The binder covered a patch of a cupin from Planctomycetota where neighbouring strands met a loop rich in glutamate. The strands offered exposed backbone, a small greasy spot and a mixture of charges, while the loop presented both acidic side chains and backbone groups free to form hydrogen bonds. Nothing was tested at the bench, so every structure and every change in binding described here is a model's prediction.

The target sequence was: MAGVGTKKVFEDDLISVWHMDLEPGEEVGQHTHKRDYVVRIVAGATLEVFGPEGESLGTVDFEAGGAVSFRIDGDQITADRPGYPVVPATHNARNVGTTTFREVLIEFKT

The starting binder, a nanobody of 114 residues, was: QVQLVESGGGLVQAEGSLRLSCLVSGDTISDDNVGWYRQAPGKQREFVARIDEDDNPYYADSVRGRFTISKDNSKKTLYLQMGSLQPEDTAVYYCRLQSYDEYWGQGTQVTVSS

Computed backbone of the complex, before any changes:
Amino acid sequence: MAGVGTKKVFEDDLISVWHMDLEPGEEVGQHTHKRDYVVRIVAGATLEVFGPEGESLGTVDFEAGGAVSFRIDGDQITADRPGYPVVPATHNARNVGTTTFREVLIEFKT
Amino acid sequence: QVQLVESGGGLVQAEGSLRLSCLVSGDTISDDNVGWYRQAPGKQREFVARIDEDDNPYYADSVRGRFTISKDNSKKTLYLQMGSLQPEDTAVYYCRLQSYDEYWGQGTQVTVSS
């Protein structure tokens, strides 16, 4: 099972911080979110999301800037704003766009 | 400082094979993401293969079954064994190391002729 990003870059009692950097065609790997998190999109791209059985759940266009908060709700994840679909907590994502995707993800331990 | 040097590129006929190497100096590779990426003329750089910090390999759909990524931590070297090469694999191949910072090599040219 992969991590929630491509590289964990910080961890203490309160948070984990991850980078997710995906070139075109790159996937993060199937992973499970068990904690609420915030992402800041550093460089945007279109990601295709895959459910736990490898089924496509469609694409999401991420634009650089700002931050998005995600909540774990049972087996699903919801965003704090419209424009992001509800997805399973266990999923994979692949950059299906033409530009590098970069995000910083802060996972909350409490 | 950290430097990545790719080697092993060249001209090869379709269906041929090549083995790329990436020597990392100035750091270790045992706990980092290390991978191969490529850029063809007029196209964006794209993913080929990587090994994550837990030693799990990942491959782009276009190369799965044809390419094999591996590493030798004691030699600080990342490898890409490329088989069944096609003209579409023609590109400059870059080695990448991701630790706290991101490092790229200068690339090695692979040209696959029909």

Residues are numbered sequentially along each chain, without an antibody numbering scheme. At the start, the binder's CDR1 lay against target T6 and K7, its CDR3 reached across target K7, V9, D21 and R102, and its CDR2 and framework met the loop from E23 to G29. All edits were in the binder. Each mutant was compared with the parent, meaning the best design up to that point.

The first mutant combined D to L at position 31, D to H at position 32, R to F at position 96 and Y to K at position 100. Predicted binding was far weaker. The model could not place it reliably on the target. In the parent, binder D31 had made a backbone hydrogen bond to target K7 and D32 a salt bridge, while Y100 rested on target V9. Removing acids near a lysine and putting a charge beside a valine could both have hurt.

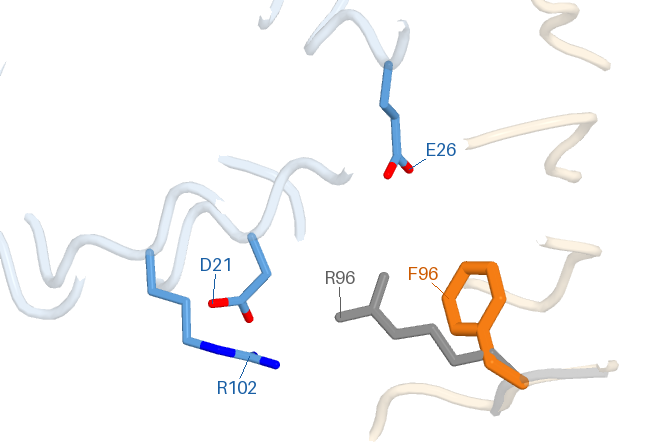
R to F at position 96 near target D21, E26 and R102, with the mutant laid onto the parent's pose, the old side chain in gray, the new in orange and target residues in blue. Here and below, any dashes link polar atoms that lie close in one sampled model; the text counts only contacts that most of the models share.

With D to W at position 32 and Y to I at position 58, the next mutant came out far behind in the prediction. Binder W32 made no lasting contact where the aspartate had paired with target K7. In CDR2, I58 kept the tyrosine's contact with target E27 but no longer covered G29, and binder D61 now sat near the like charge of E27.

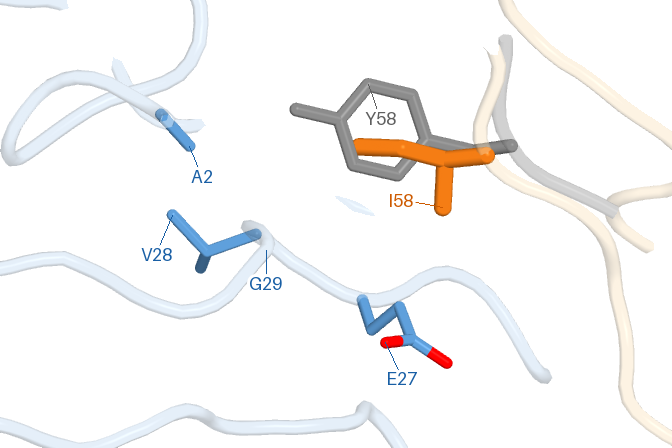
Y to I at position 58, beside target A2, E27, V28 and G29.

Y to V at position 100 and E to N at position 102 gave higher predicted affinity. Binder E102 had formed a salt bridge with target R102, but lay close to the acidic E23. Neutral N102 avoided that repulsion and hydrogen-bonded to target D21, while V100 only brushed target V9 and H19. Relief of charge conflict was a plausible cause, though the edits were not separated. This mutant became the parent.

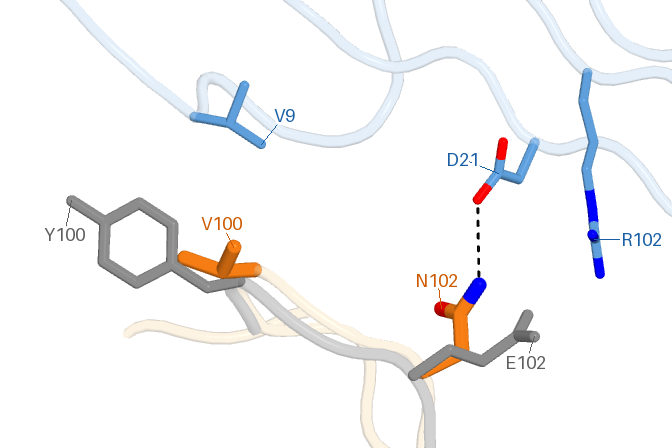
E to N at position 102 and Y to V at position 100, with target V9, D21 and R102.

N to D at position 33 and S to V at position 99 had a strongly negative predicted effect. No dependable pose emerged. Binder N33 had hydrogen-bonded to the backbone of target T6, and aspartate lacks the amide's ability to donate such a bond. S99 had only grazed target K7, so its contacts offered little explanation.

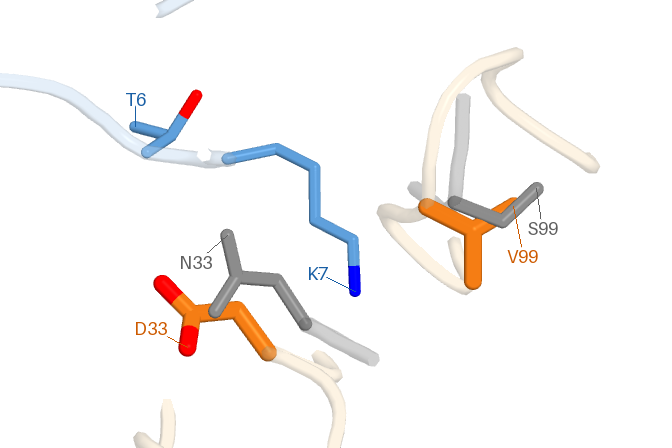
N to D at position 33 and S to V at position 99, near target T6 and K7.

A mutant with N to T at position 33 and N to I at position 102 came out ahead in the prediction. The binder's T33 preserved the hydrogen bond to the target T6 backbone, and I102 lay against target D21 in place of a polar bond. Binder D32 lost its salt bridge to K7 and Y58 its contact with E27, so neither seemed essential. A compact, less flexible threonine may have held its bond more easily. Both edits were carried forward.

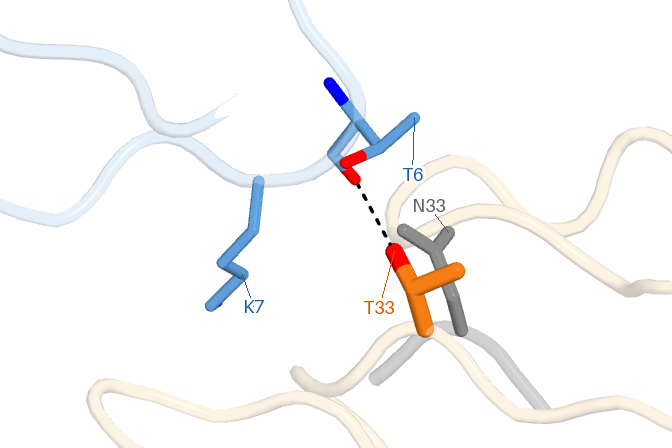
N to T at position 33, beside target T6 and K7.

After Y to R at position 58 and Y to V at position 59, predicted affinity was much lower. The model found no convincing placement. Binder Y58 had covered target A2 and G29, small residues that a flexible, charged arginine might fit poorly. Y59 had scarcely reached target E27, but could have helped support CDR2.

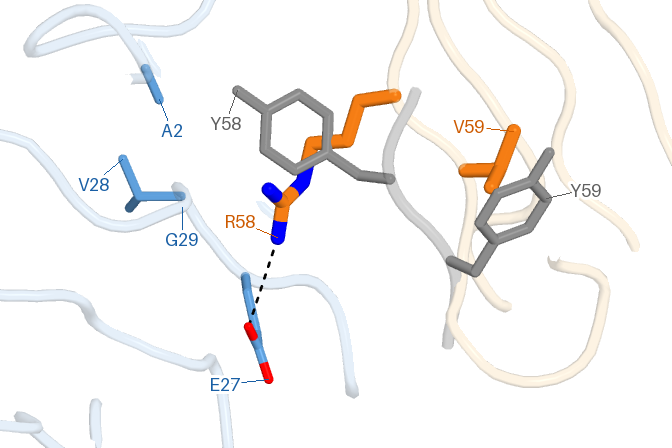
Y to R at position 58 and Y to V at position 59, near target A2, E27, V28 and G29.

The next mutant carried T to S at position 33, R to Y at position 96, Q to V at position 98 and I to L at position 102. It was expected to be a much weaker binder. Its pose was uncertain. Tyrosine could not reproduce binder R96's salt bridge to target E26, nor could valine supply Q98's side-chain hydrogen bonding at target T6 and D21. These looked more disruptive than the two conservative edits, although blame could not be assigned.

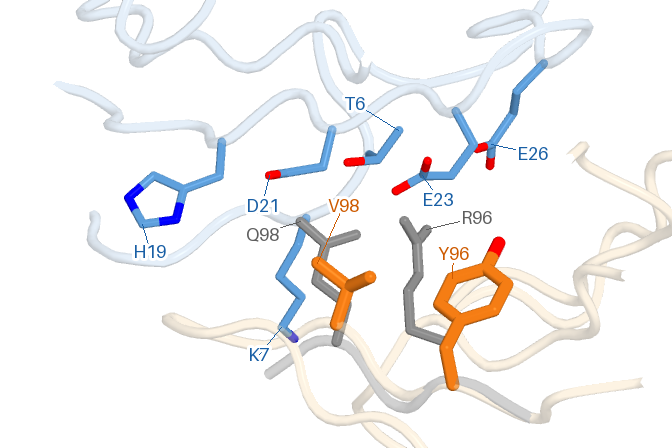
Q to V at position 98 and R to Y at position 96, laid onto the parent's pose near target T6, K7, D21 and E26.

I to V at position 29, D to N at position 32, V to L at position 34 and P to T at position 57 together made predicted binding stronger. Of these binder positions only 32 touched the target, glancing off K7 both before and after. Elsewhere, binder V100 settled against target V9. The edited residues' contacts did not explain the gain, which may have come from subtle changes in loop shape. This mutant became the parent.

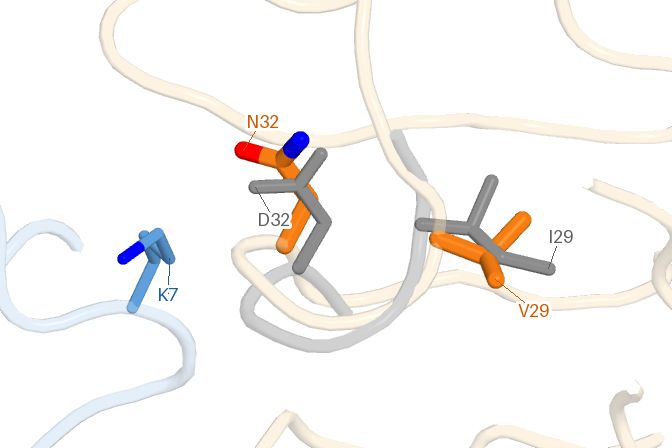
D to N at position 32 and I to V at position 29, with target K7.

For T to V at position 33 with R to K at position 50, the predicted effect was strongly negative. Valine resembles threonine but lacks its hydroxyl, and the bond to the target T6 backbone disappeared. Binder K50 kept the salt bridge to target E26 and the bond to the E27 backbone, but missed V28, which arginine's broader head had reached. Binder Q98 also lost its bond to T6, and V100 slipped from V9.

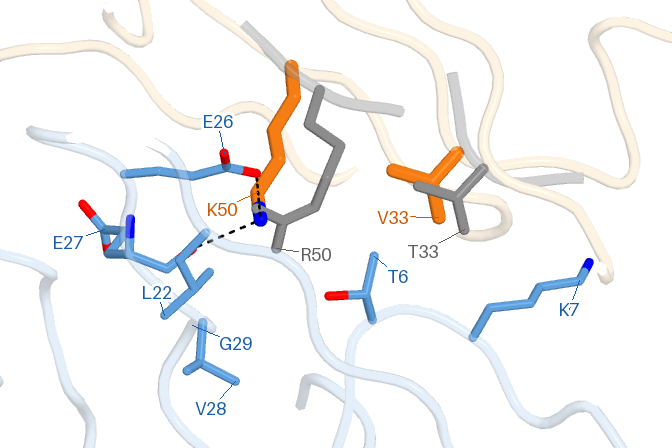
R to K at position 50 and T to V at position 33, with target T6, K7, E26, E27 and V28.

T to K at position 33 and S to D at position 99 left the mutant behind in the prediction. Binder K33 leaned on target T6 without the hydrogen bond, and D99 formed no salt bridge with nearby target K7. Binder E53 lost its own salt bridge to K7, Q98 its bond to T6 and Q44 its contact with P24, suggesting a wider disturbance.

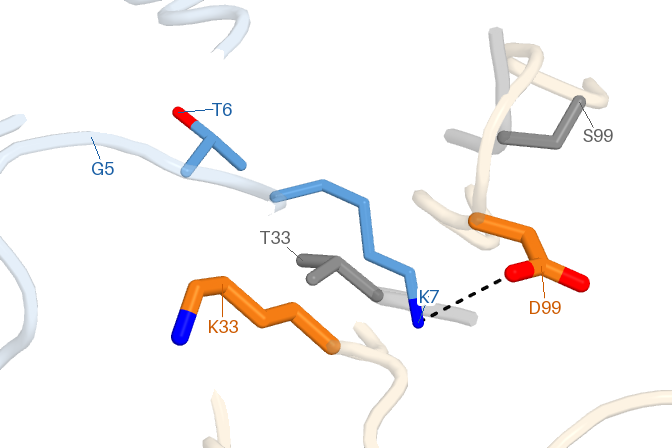
T to K at position 33 and S to D at position 99, beside target G5, T6 and K7.

Predicted affinity was essentially unchanged by N to K at position 32 and V to I at position 100. Binder position 32 remained at the fringe of target K7, apparently tolerating even a like charge. I100 touched target V9 and H19 only lightly, without the backbone bond that V100 had made to H19. The parent was kept.

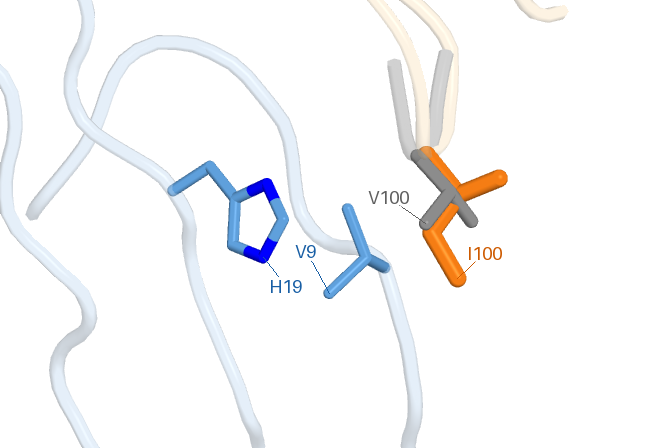
V to I at position 100, near target V9 and H19.

Restoring two starting residues, by T to N at position 33 and V to Y at position 100, made predicted binding weaker. Binder N33 still bonded to the target T6 backbone, and Y100 still rested on V9, but the backbone bond to H19 was absent. Since the isoleucine mutant had lost that bond without penalty, its loss alone was an unlikely explanation.

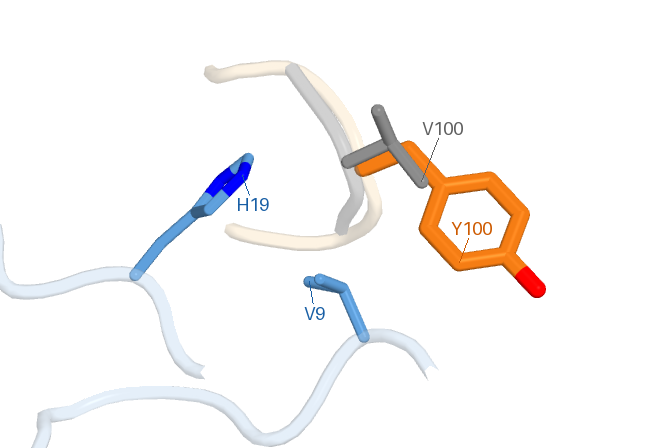
V to Y at position 100, near target V9 and H19.

The mutant with T to L at position 33 and S to A at position 99 was expected to be a far weaker binder. Binder L33 pressed against target T6 but had no polar group for its backbone, A99 just skimmed K7, and V100 came away from V9. New contacts from framework Q44 and R45 to target T98 and E23 evidently did not compensate.

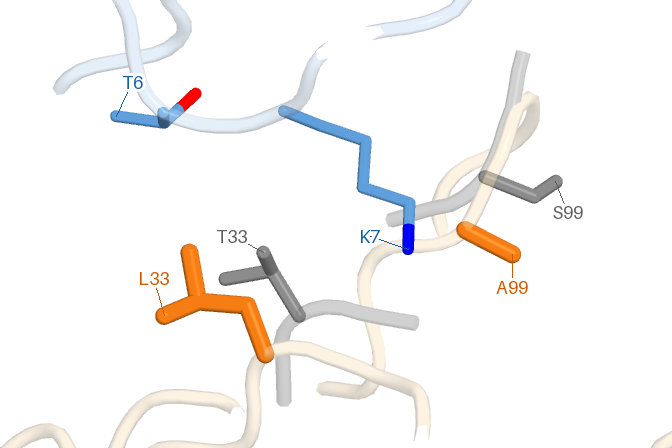
T to L at position 33 and S to A at position 99, beside target T6 and K7.

D to E at position 31 and R to N at position 50 lowered predicted affinity sharply. The binder adopted a different pose, with E31 away from target K7 and N50 bonded to the backbone of target Q30. Short, neutral asparagine could not replace arginine's grip on target E26, E27 and V28, which had probably helped fix the orientation.

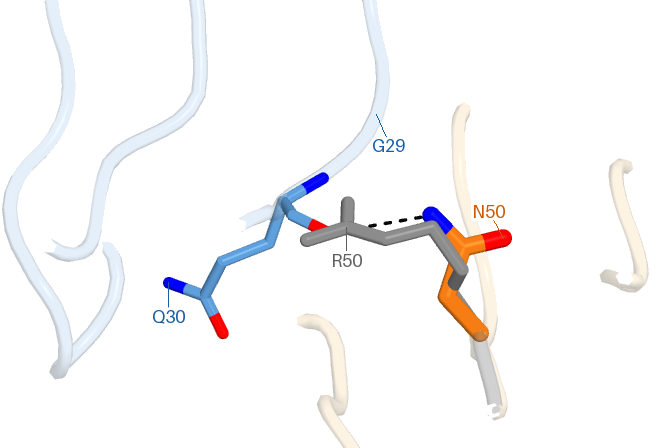
R to N at position 50, with the parent laid onto the new pose near target G29 and Q30.

Next came V to I at position 29, T to D at position 33, V to D at position 100 and I to E at position 102. The mutant fell far behind in the prediction. It had no trustworthy pose. In the parent's arrangement, the new acids would have faced the target's T6 backbone, nonpolar V9 and acidic D21, risking both repulsion and the cost of burying charge.

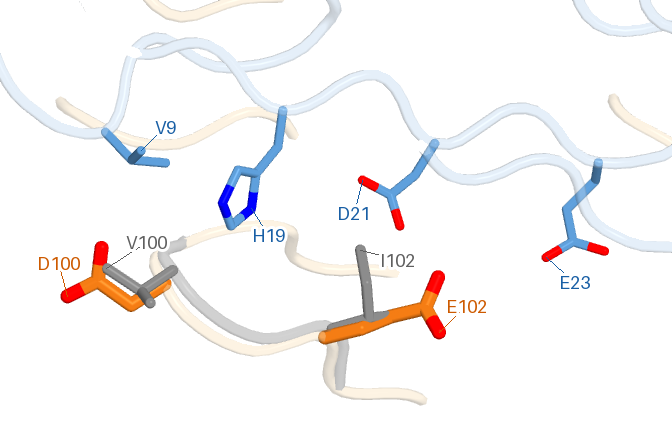
V to D at position 100 and I to E at position 102, laid onto the parent's pose near target V9, H19, D21 and E23.

L to V at position 34, T to I at position 57, Y to V at position 58 and V to F at position 100 had a neutral predicted effect. Binder F100 lay against target V9 and H19 and kept the backbone bond, showing that a ring could fit. V58 only skirted target E27 to G29, binder D61 approached the like charge of E27, and positions 34 and 57 stayed off the target. Gains and losses may have cancelled, and the parent stood.

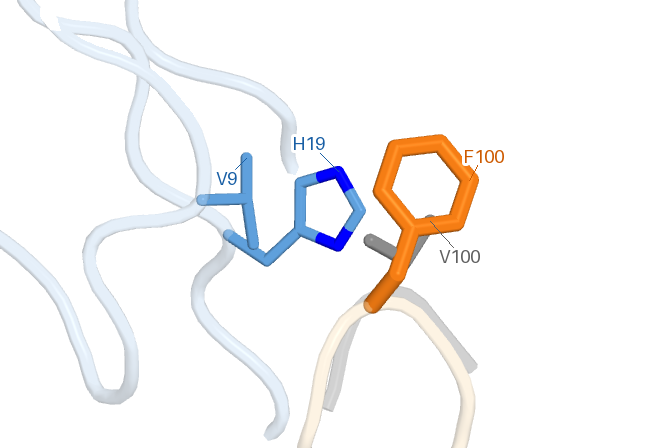
V to F at position 100, beside target V9 and H19.

With N to G at position 32 and S to Y at position 99, predicted binding was much weaker. Both binder positions remained marginal to the target, while V100 lost its hold on target V9. A more flexible CDR1 or a crowded CDR3 might have been responsible, but the contacts did not settle it.

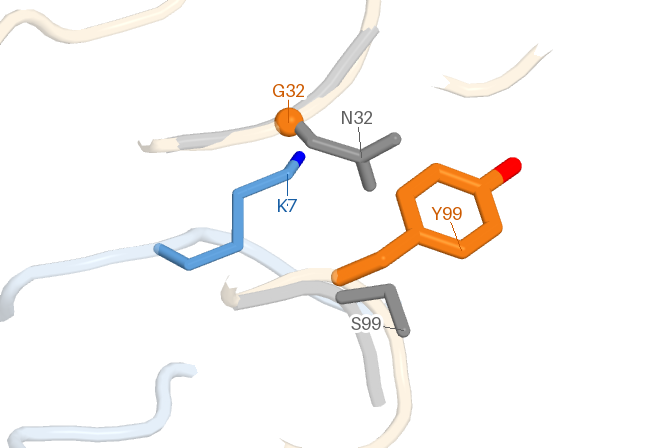
S to Y at position 99 and N to G at position 32, near target K7.

Y to Q at position 59 and I to W at position 102 had a negative predicted effect. Binder position 59 still hardly met target E27. W102 spread from target D21 onto R102, yet binder V100 left V9, so the bulky ring may have gained its contact at a neighbour's expense.

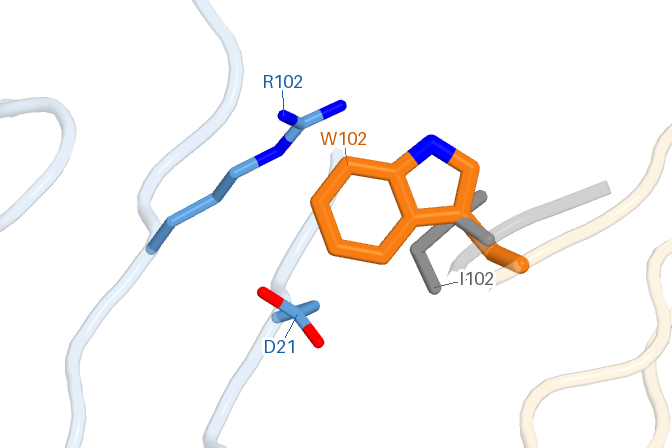
I to W at position 102, beside target D21 and R102.

A mutant combining D to Q at position 31, N to L at position 56, Y to H at position 58 and S to H at position 99 had lower predicted affinity. Binder Q31 retained the backbone bond to target K7, and L56 gained a firmer contact with A2. However, H58 sat only loosely over target G29, H99 remained peripheral, and V100 again lost V9.

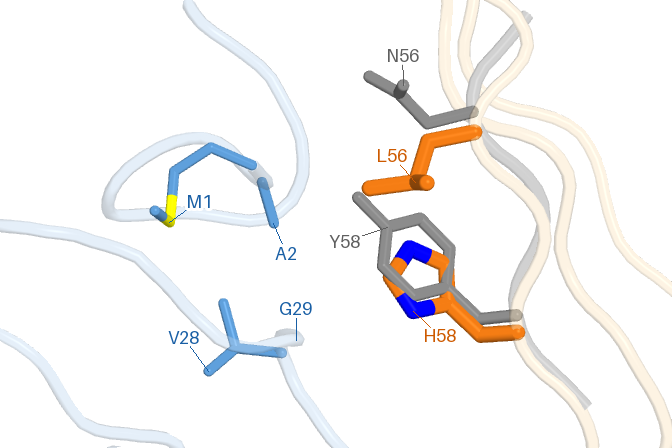
Y to H at position 58 and N to L at position 56, near target M1, A2, V28 and G29.

The best design overall was the parent produced by the joint edits at positions 29, 32, 34 and 57, which also inherited T33, V100 and I102. Its interface was modelled with confidence, and its predicted binding was far stronger than that of the starting nanobody.

Its sequence was: QVQLVESGGGLVQAEGSLRLSCLVSGDTVSDNTLGWYRQAPGKQREFVARIDEDDNTYYADSVRGRFTISKDNSKKTLYLQMGSLQPEDTAVYYCRLQSVDIYWGQGTQVTVSS

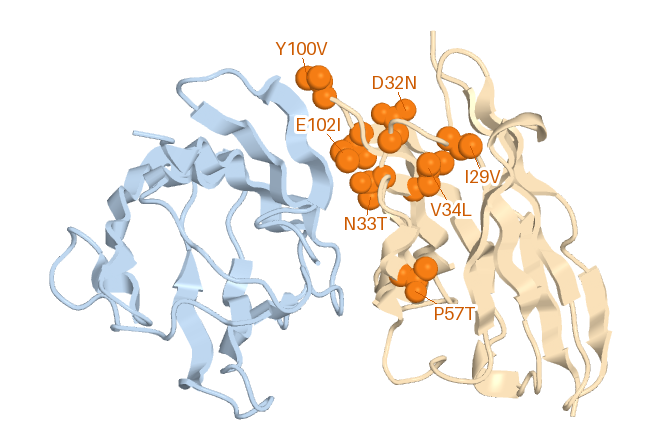
The final complex, with the target in pale blue, the binder in pale orange and side chains that differ from the start as orange spheres.

Because edits always came in groups, the preferences at single positions remain inferences. At the target's acidic loop, the predictions favored arginine at binder positions 50 and 96, both pairing with E26, with R50 also bonding to the E27 and V28 backbone. Framework Y37 and F47 supported this region, and binder R64 paired with target E27. Along the strands, they favored a compact hydrogen-bonding residue at binder position 33, preferably threonine, facing the T6 backbone, and glutamine at 98 spanning T6 and D21. Target K7 was held by the backbone of binder D31 and the charge of E53.

The predictions also favored a nonpolar side chain at binder position 100 over target V9, with valine, isoleucine and phenylalanine all accommodated, and an uncharged, medium-sized one such as isoleucine at 102 against D21. Tyrosine at 58 and serine at 99 were the safest choices, and every mutant that replaced that serine fell behind. The changes to avoid, on this modelled evidence, were charged or purely greasy residues at 33, charges at 100, an acid or a bulky ring at 102, and the loss of either arginine facing E26.